# Side-chain substitutions in a minibinder against a bacterial metallophosphoesterase

The starting design was a helical minibinder of 64 residues, modelled against a bacterial metallophosphoesterase.

Target sequence: MNILAIADRKPSKSISRLITENNVDIICTLGDLEYFDIHELEDVKDIPKIGVYGNHCSGNYFEQLGIKNMHLQTFEYKGVIFGGFEGSLKYKESKYAKMYTQEEAVALMKDFPTVDVFLAHSPPFGINDEAGSTSHQGLIALKDYVENKKPKYFLHGHTYPTFENLVTKHEDTNIVYVFGDKIITI

Starting binder sequence: GYDLRDPEDRRALERLIERLEANPTSLTAISVVQLREAFEDFDGSDPEENYRVNRILAWVLENR

A model of the two together, with the target as the first chain:
């Protein structure tokens, strides 16, 4: 299965070209994308589009683009189970931003089932996060989930790990950092 | 672009957003909503906020 994952920045090519060149089976958006970054998705109707919002998401455009919101949901496609959690650690009061305290995220994720591919905007706490920044500190709930439920793949964006510091695996889970677009073959 | 920490820039940008909202196009309508919400949500706590607002504005102005 070939996944096109998109997060935080406009894709490097048109989405139709990425799909054709890479035989994409499913599209996963991981947040902090404006409508205009991915509005081409409105015309993509022959493969599933799933995603989670980031903390800098407004306009609630998933319905317009035909993207299934994966926040605390599961979706099975071609024998692969997907799930997700939106947003980031709370760093301000906001009417629009998708943000959670560590305690809120822990409560919401407590009984979330094991999946094969987990979609997140935020990294897990201590994995590709930025400890000196409240807005870029990872979620403890996602660290606990990865360690206890062991999804095969955990996809995330949000932060800015350097190539030298990038974590690509935690215990039995592949950690996949996305900035722009990435093809993931599972 | 606009500096949302500057009160004059905030007033000017709000008037511009009002004009964009009054004259919608099918291509830019969702992005004008995103622009209004990003403008209202700005408190300067994250340096990416000002960049985000100006990026949405630039696209809306170029494509209306």
């Amino acid at each position: 299965m070939n996944i096109l994952a998109i997060a935080d920045r406009k894709p490097s090519k048109s989405i139709s070209r990425l799909i054709t060149e890479n035989n994409v089976d499913i599209i996963c958006t991981l947040g902090d994308l404006e409508y205009f970054d991915i509005h081409e998705l409105e015309d993509v109707k022959d493969i599933p589009k799933i995603g989670v919002y980031g903390n800098h998401c407004s306009g609630n455009y998933f319905e317009q683009l035909g993207i299934k919101n994966m926040h605390l949901q599961t979706f099975e496609y071609k024998g692969v189970i997907f799930g997700g959690f939106e947003g980031s650690l709370k760093y301000k009061e906001s009417k629009y931003a998708k943000m959670y305290t560590q305690e809120e995220a822990v409560a919401l994720m407590k009984d979330f089932p094991t999946v094969d591919v987990f979609l997140a905007h935020s990294p897990p706490f201590g994995i590709n996060d930025e400890a000196g920044s409240t807005s870029h500190q990872g979620l403890i709930a996602l660290k606990d989930y990865v360690e206890n439920k062991k999804p095969k793949y955990f996809l995330h964006g949000h932060t800015y790990p350097t190539f030298e510091n990038l974590v690509t695996k935690h215990e039995d889970t592949n950690i996949v950092y996305v900035f722009g677009d990435k093809i993931i073959t599972i | 672009g606009y500096d949302l920490r500057d009160p004059e820039d905030r007033r000017a940008l709000e008037r511009l957003i009002e004009r964009l909202e009054a004259n919608p196009t099918s291509l830019t309508a969702i992005s004008v909503v995103q622009l209004r919400e990003a403008f209202e949500d700005f408190d300067g706590s994250d340096p990416e906020e000002n960049y985000r607002v100006n990026r949405i504005l630039a696209w809306v102005l170029e494509n209306r």

Every structure and effect on binding described here was a computational judgement of a predicted interface, not a measurement.

The binder engaged the target mainly through its second and third helices. On helix 2, I30 lay against target Y35 and Q64, Q34 and E37 met target S58, and E40 and D41 held the target loop spanning K92 to Y96. On helix 3, R55, I56 and W59 gathered around target F36, while E49, R52 and R55 formed salt bridges to target K92, E34 and D37, respectively.

## S45Y and D46Y

With S45Y and D46Y, the binder's predicted hold on the target became tighter. In the loop between helices 2 and 3, D46 had hydrogen-bonded to target H56. Y46 instead bonded to the backbone of target Y91 and rested against Y91 and K92, whereas Y45 made no lasting contact. The broad ring at position 46 probably supplied the gain, although it was not tested alone. Despite losing the bond from binder E48 to target Y160, this mutant became the parent.

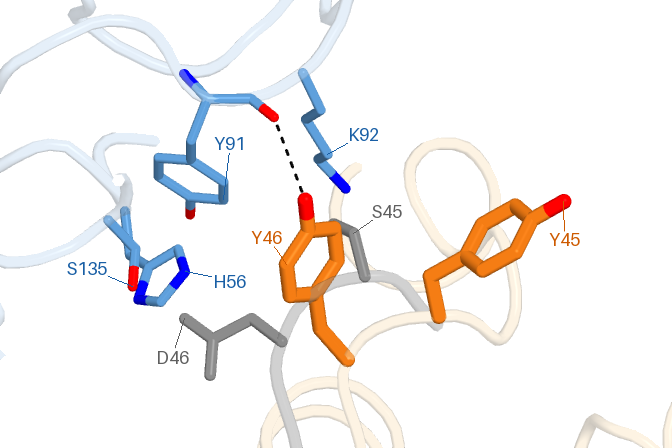
D46Y and S45Y near target H56, Y91, K92 and S135, with old side chains gray, new ones orange and target residues blue. Each close-up shows one of several predicted models, with close polar atoms joined by dashes; the text counts only contacts that most of the models share.

## P24A and L27V

The model suggested that P24A with L27V left recognition essentially unchanged. Both sat in a binder loop, where neither residue at position 24 engaged the target steadily. L27 had only grazed target Y35 and H39, and valine still grazed Y35, so little interface was at stake. The parent was retained.

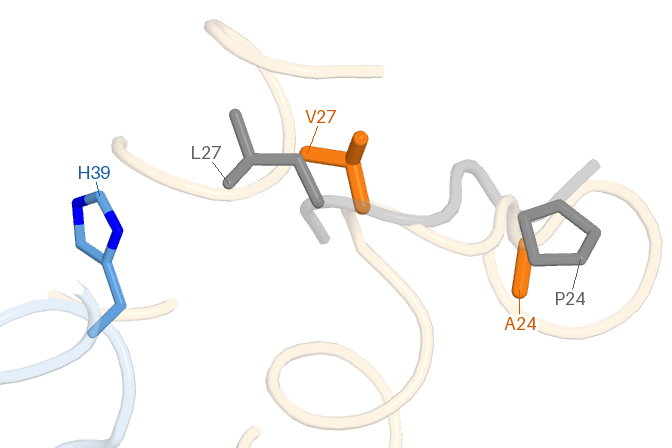
L27V and P24A, shown with target H39.

## D43E

The D43E mutant was predicted to bind less tightly than the parent. Loop residue D43 had formed a salt bridge with target K92. Glutamate touched that lysine without pairing with it, and the backbone of binder D41 lost its hydrogen bond to K92. Because the charge was conserved, the extra methylene probably upset the local geometry. The substitution was dropped.

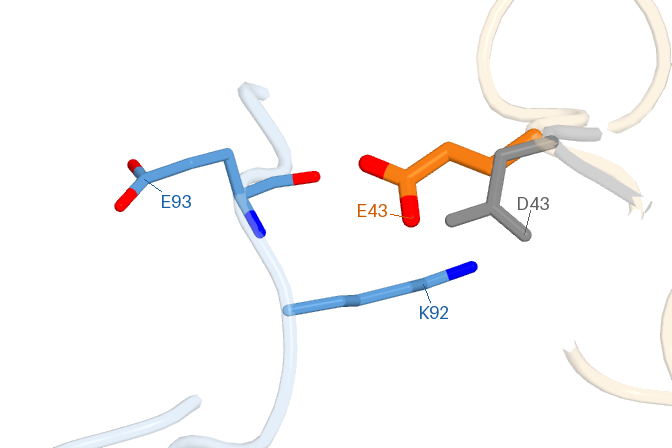
D43E beside target K92 and E93.

## Q34S

Q34S, in helix 2, tightened the computed hold. Glutamine had hydrogen-bonded to the backbones of target Y35 and S58. Serine kept only the bond and close contact with S58, while binder E40 gained contact with target Y96. A smaller side chain may have let the helix seat better, outweighing the lost bond. This mutant became the parent.

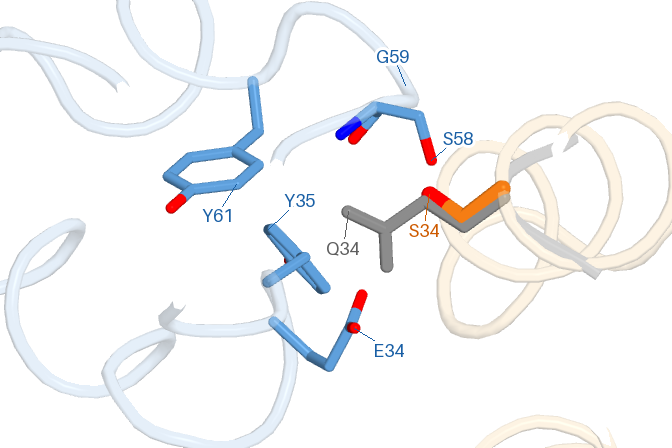
Q34S among target E34, Y35, S58, G59 and Y61.

## L27P, D41L and W59D

Modelling indicated that L27P, D41L and W59D together severely hindered recognition. Loop position 27 remained peripheral. L41 kept its backbone bond to target K92 but exchanged the salt bridge with K92 and the hydrogen bond to target S94 for nonpolar contacts. On helix 3, D59 still touched target F36 but brought a negative charge close to target D37. Lost polar bonds, a lost aromatic ring and repulsion could each have contributed. None of these substitutions was kept.

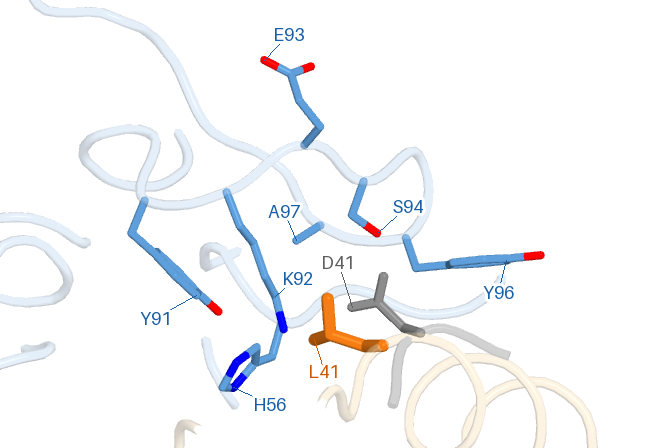
D41L with target H56, Y91, K92, S94, Y96 and A97.

## E48S

The E48S mutant was expected to bind about as tightly as the parent, which was retained. This helix 3 residue had already lost its bond to target Y160, and glutamate and serine alike merely brushed target H56.

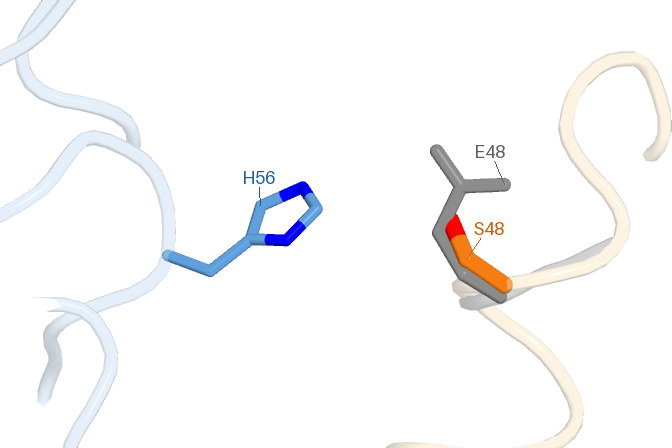
E48S near target H56.

## R52T and R55H

R52T with R55H loosened the predicted hold. On helix 3, R52 had paired with target E34 and hydrogen-bonded to target S58 and the H56 backbone, whereas threonine scarcely reached H56. H55 preserved contact with target F36 but not the salt bridge to D37. Binder S34 also switched its bond from target S58 to E34. The acidic patch apparently suited long, positive side chains, and both arginines stayed.

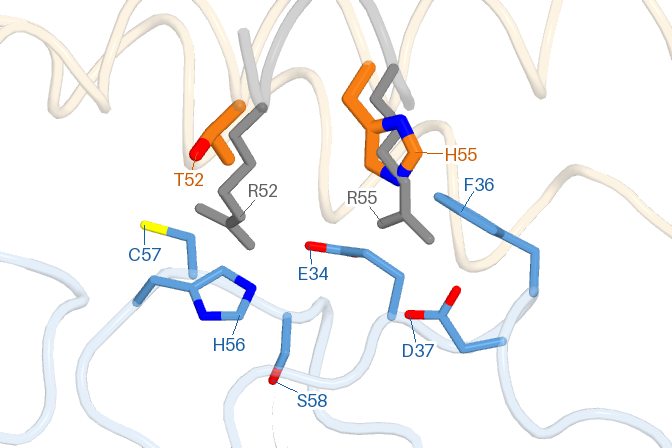
R52T and R55H facing target E34, F36, D37, H56 and S58.

## E40F

According to the model, E40F had no appreciable effect on recognition. On helix 2, phenylalanine gave up the hydrogen bond to target Y96 but lay against both K95 and Y96. Binder D41 gained a bond to the target K95 backbone, while D41 and D43 lost their salt bridges to target K92. Gains and losses seemed to cancel, and the parent stood.

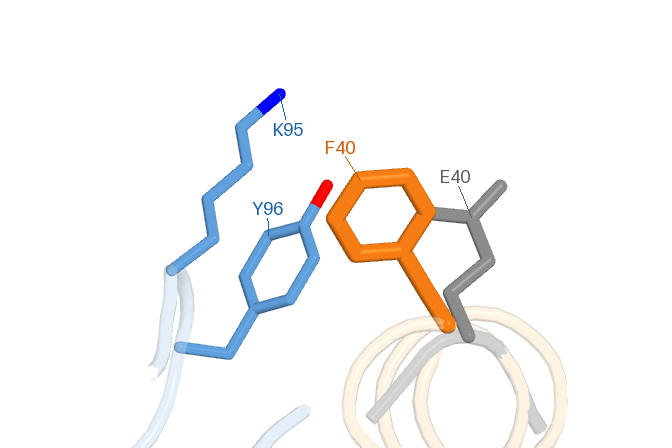
E40F beside target K95 and Y96.

## R11A, S34E and E49D

The mutant carrying R11A, S34E and E49D was computed to bind less tightly than the parent and was set aside. Position 11, on helix 1, had no stable target contact in either form. D49 retained the salt bridge to target K92 and added a bond to target H56. The binder's new glutamate at position 34 left target S58 for Y35 and approached the target's own E34. That meeting of like charges was a plausible cause, though it was not isolated.

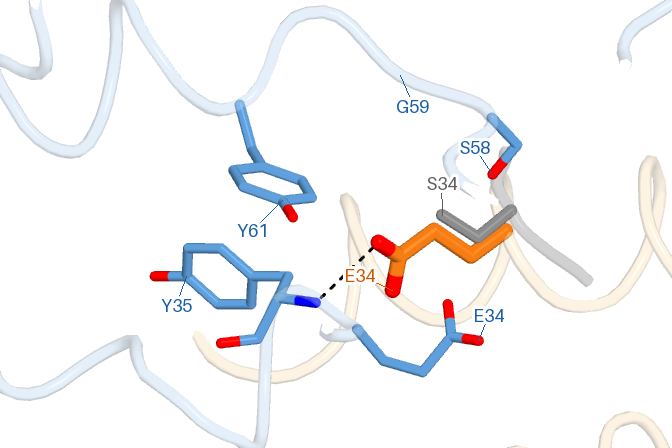
Binder S34E among target E34, Y35, S58, G59 and Y61.

## D41N

D41N made the modelled hold neither tighter nor looser. This helix 2 residue lost its salt bridge to target K92 but kept its backbone bond to K92 and its hydrogen bond to target S94. Hydrogen bonding therefore seemed to matter more here than charge. The parent kept D41.

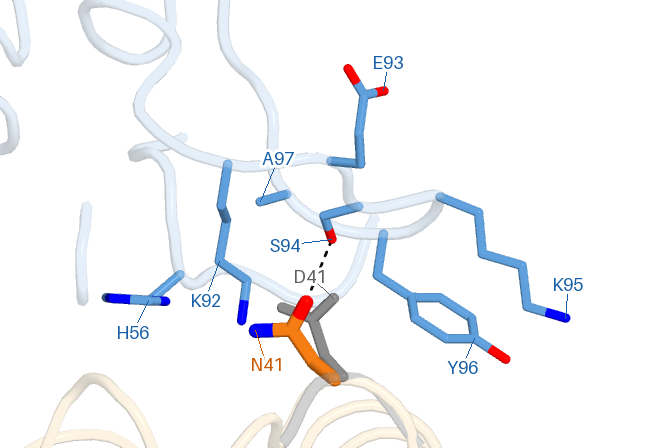
D41N with target H56 and the loop from K92 to A97.

## S31M

The prediction for S31M was poorer recognition. On helix 2, serine had only skimmed target Y35 and F36, whereas methionine pressed against both and against target E34. Meanwhile, binder I30 lost contact with target Q64, and binder I56 with target F36. The added bulk may have wedged these neighbours away, and it was not carried forward.

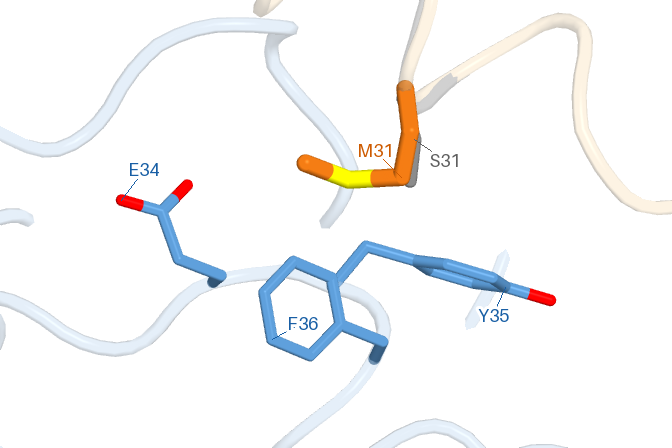
S31M against target E34, Y35 and F36.

## I30M and S31T

With I30M and S31T in helix 2, the complex was predicted to be less tight than the parent's. M30 retained contact with target Y35, Y61 and Q64 but lost G59, while T31 met target F36 more fully than serine had. These modest shifts did not clearly explain the result, although crowding at position 31 would agree with S31M. Both were discarded.

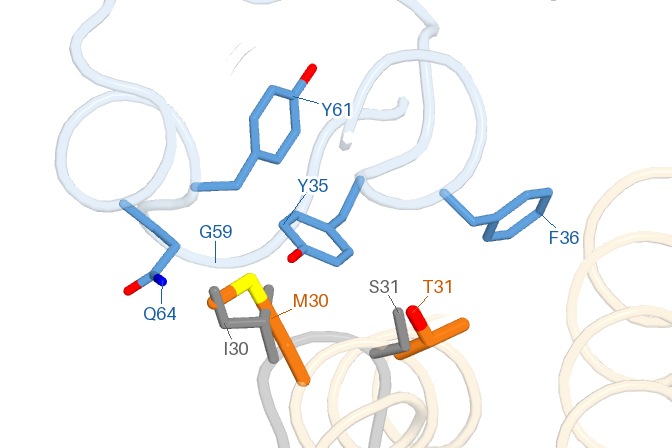
I30M and S31T with target Y35, F36, G59, Y61 and Q64.

## Y45S, E49D and W59Y

Together, Y45S, E49D and W59Y strengthened the predicted hold. Loop position 45 still had no stable partner, and on helix 3, D49 kept the salt bridge to target K92 while Y59 kept a ring against target F36. Binder D41 gained contact with target S94 and bonds to the K95 and Y96 backbones, although D41 and D43 lost their salt bridges to K92. A better fit to this loop was possible, but E40F had caused similar shifts without benefit, so the cause remained unresolved. This mutant became the parent.

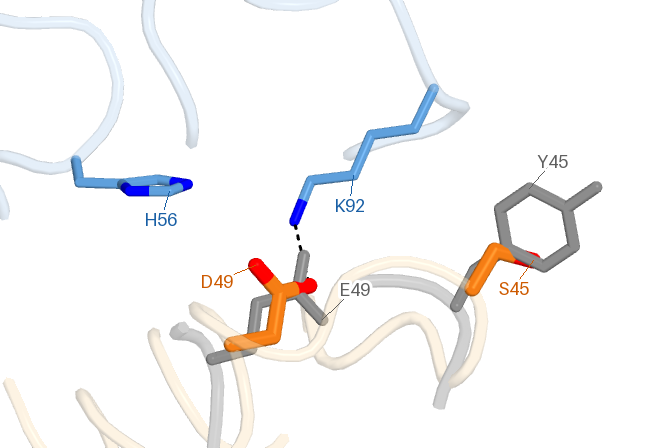
E49D and Y45S near target H56 and K92.

## S34H and R55N

The model suggested that S34H with R55N greatly impaired recognition. H34 still touched target S58 but lost the bond to its backbone. N55 lost the salt bridge to target D37 and most contact with F36. Both helices thus surrendered polar anchors, and the damage could not be apportioned between them. The parent was retained.

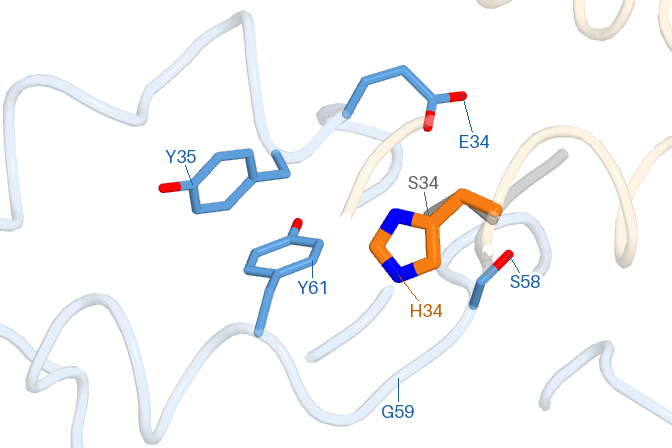
S34H among target E34, Y35, S58, G59 and Y61.

## R52G and R55W

The R52G and R55W mutant was predicted to bind far less tightly than the parent. Glycine removed the network linking helix 3 to target E34, H56 and S58, and may also have destabilized the helix. W55 lay against target F36 but could not pair with D37. Binder S34 and E37 lost their bonds to the target backbone, and binder I56 left target F36. Neither substitution was kept.

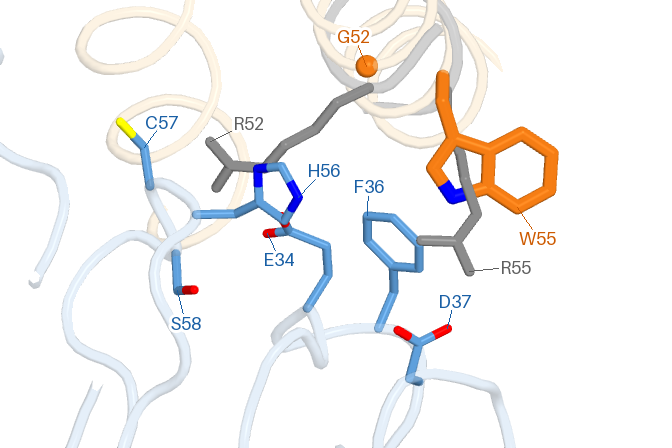
R55W and R52G facing target E34, F36, D37, H56 and S58.

## The resulting design and the target's preferences

The best design carried Q34S, D46Y, E49D and W59Y, with position 45 back to serine. It was predicted to bind far better than the start, and its interface was modelled with confidence.

Final binder sequence: GYDLRDPEDRRALERLIERLEANPTSLTAISVVSLREAFEDFDGSYPEDNYRVNRILAYVLENR

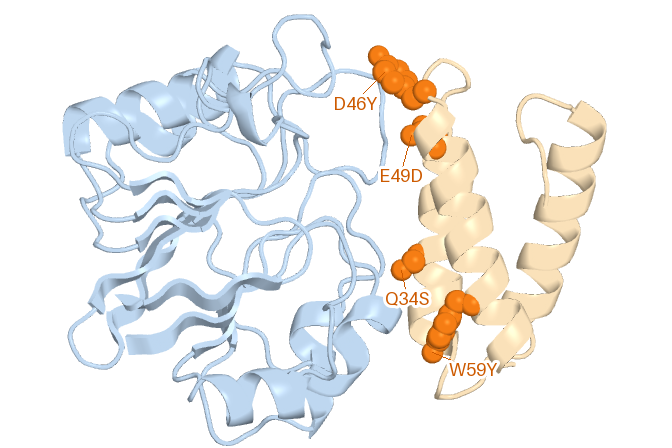
The final complex, with the target pale blue, the binder pale orange and side chains that differ from the start as orange spheres.

The predictions favored arginines at binder positions 52 and 55, facing target E34 and D37, with I56 and an aromatic residue at 59 against target F36. Along the target's Y91 to A97 loop, they favored tyrosine at binder position 46, an acid at 49 and a short hydrogen-bonding residue at 41. On helix 2, they preferred isoleucine at 30 and small serines at 31 and 34. Binder positions 24, 27, 40 and 48 each tolerated a substitution. The models disfavored added bulk at 31 or 34, a longer acid at 43 and loss of the arginine pair, as well as combinations that placed negative charge beside target E34 or D37.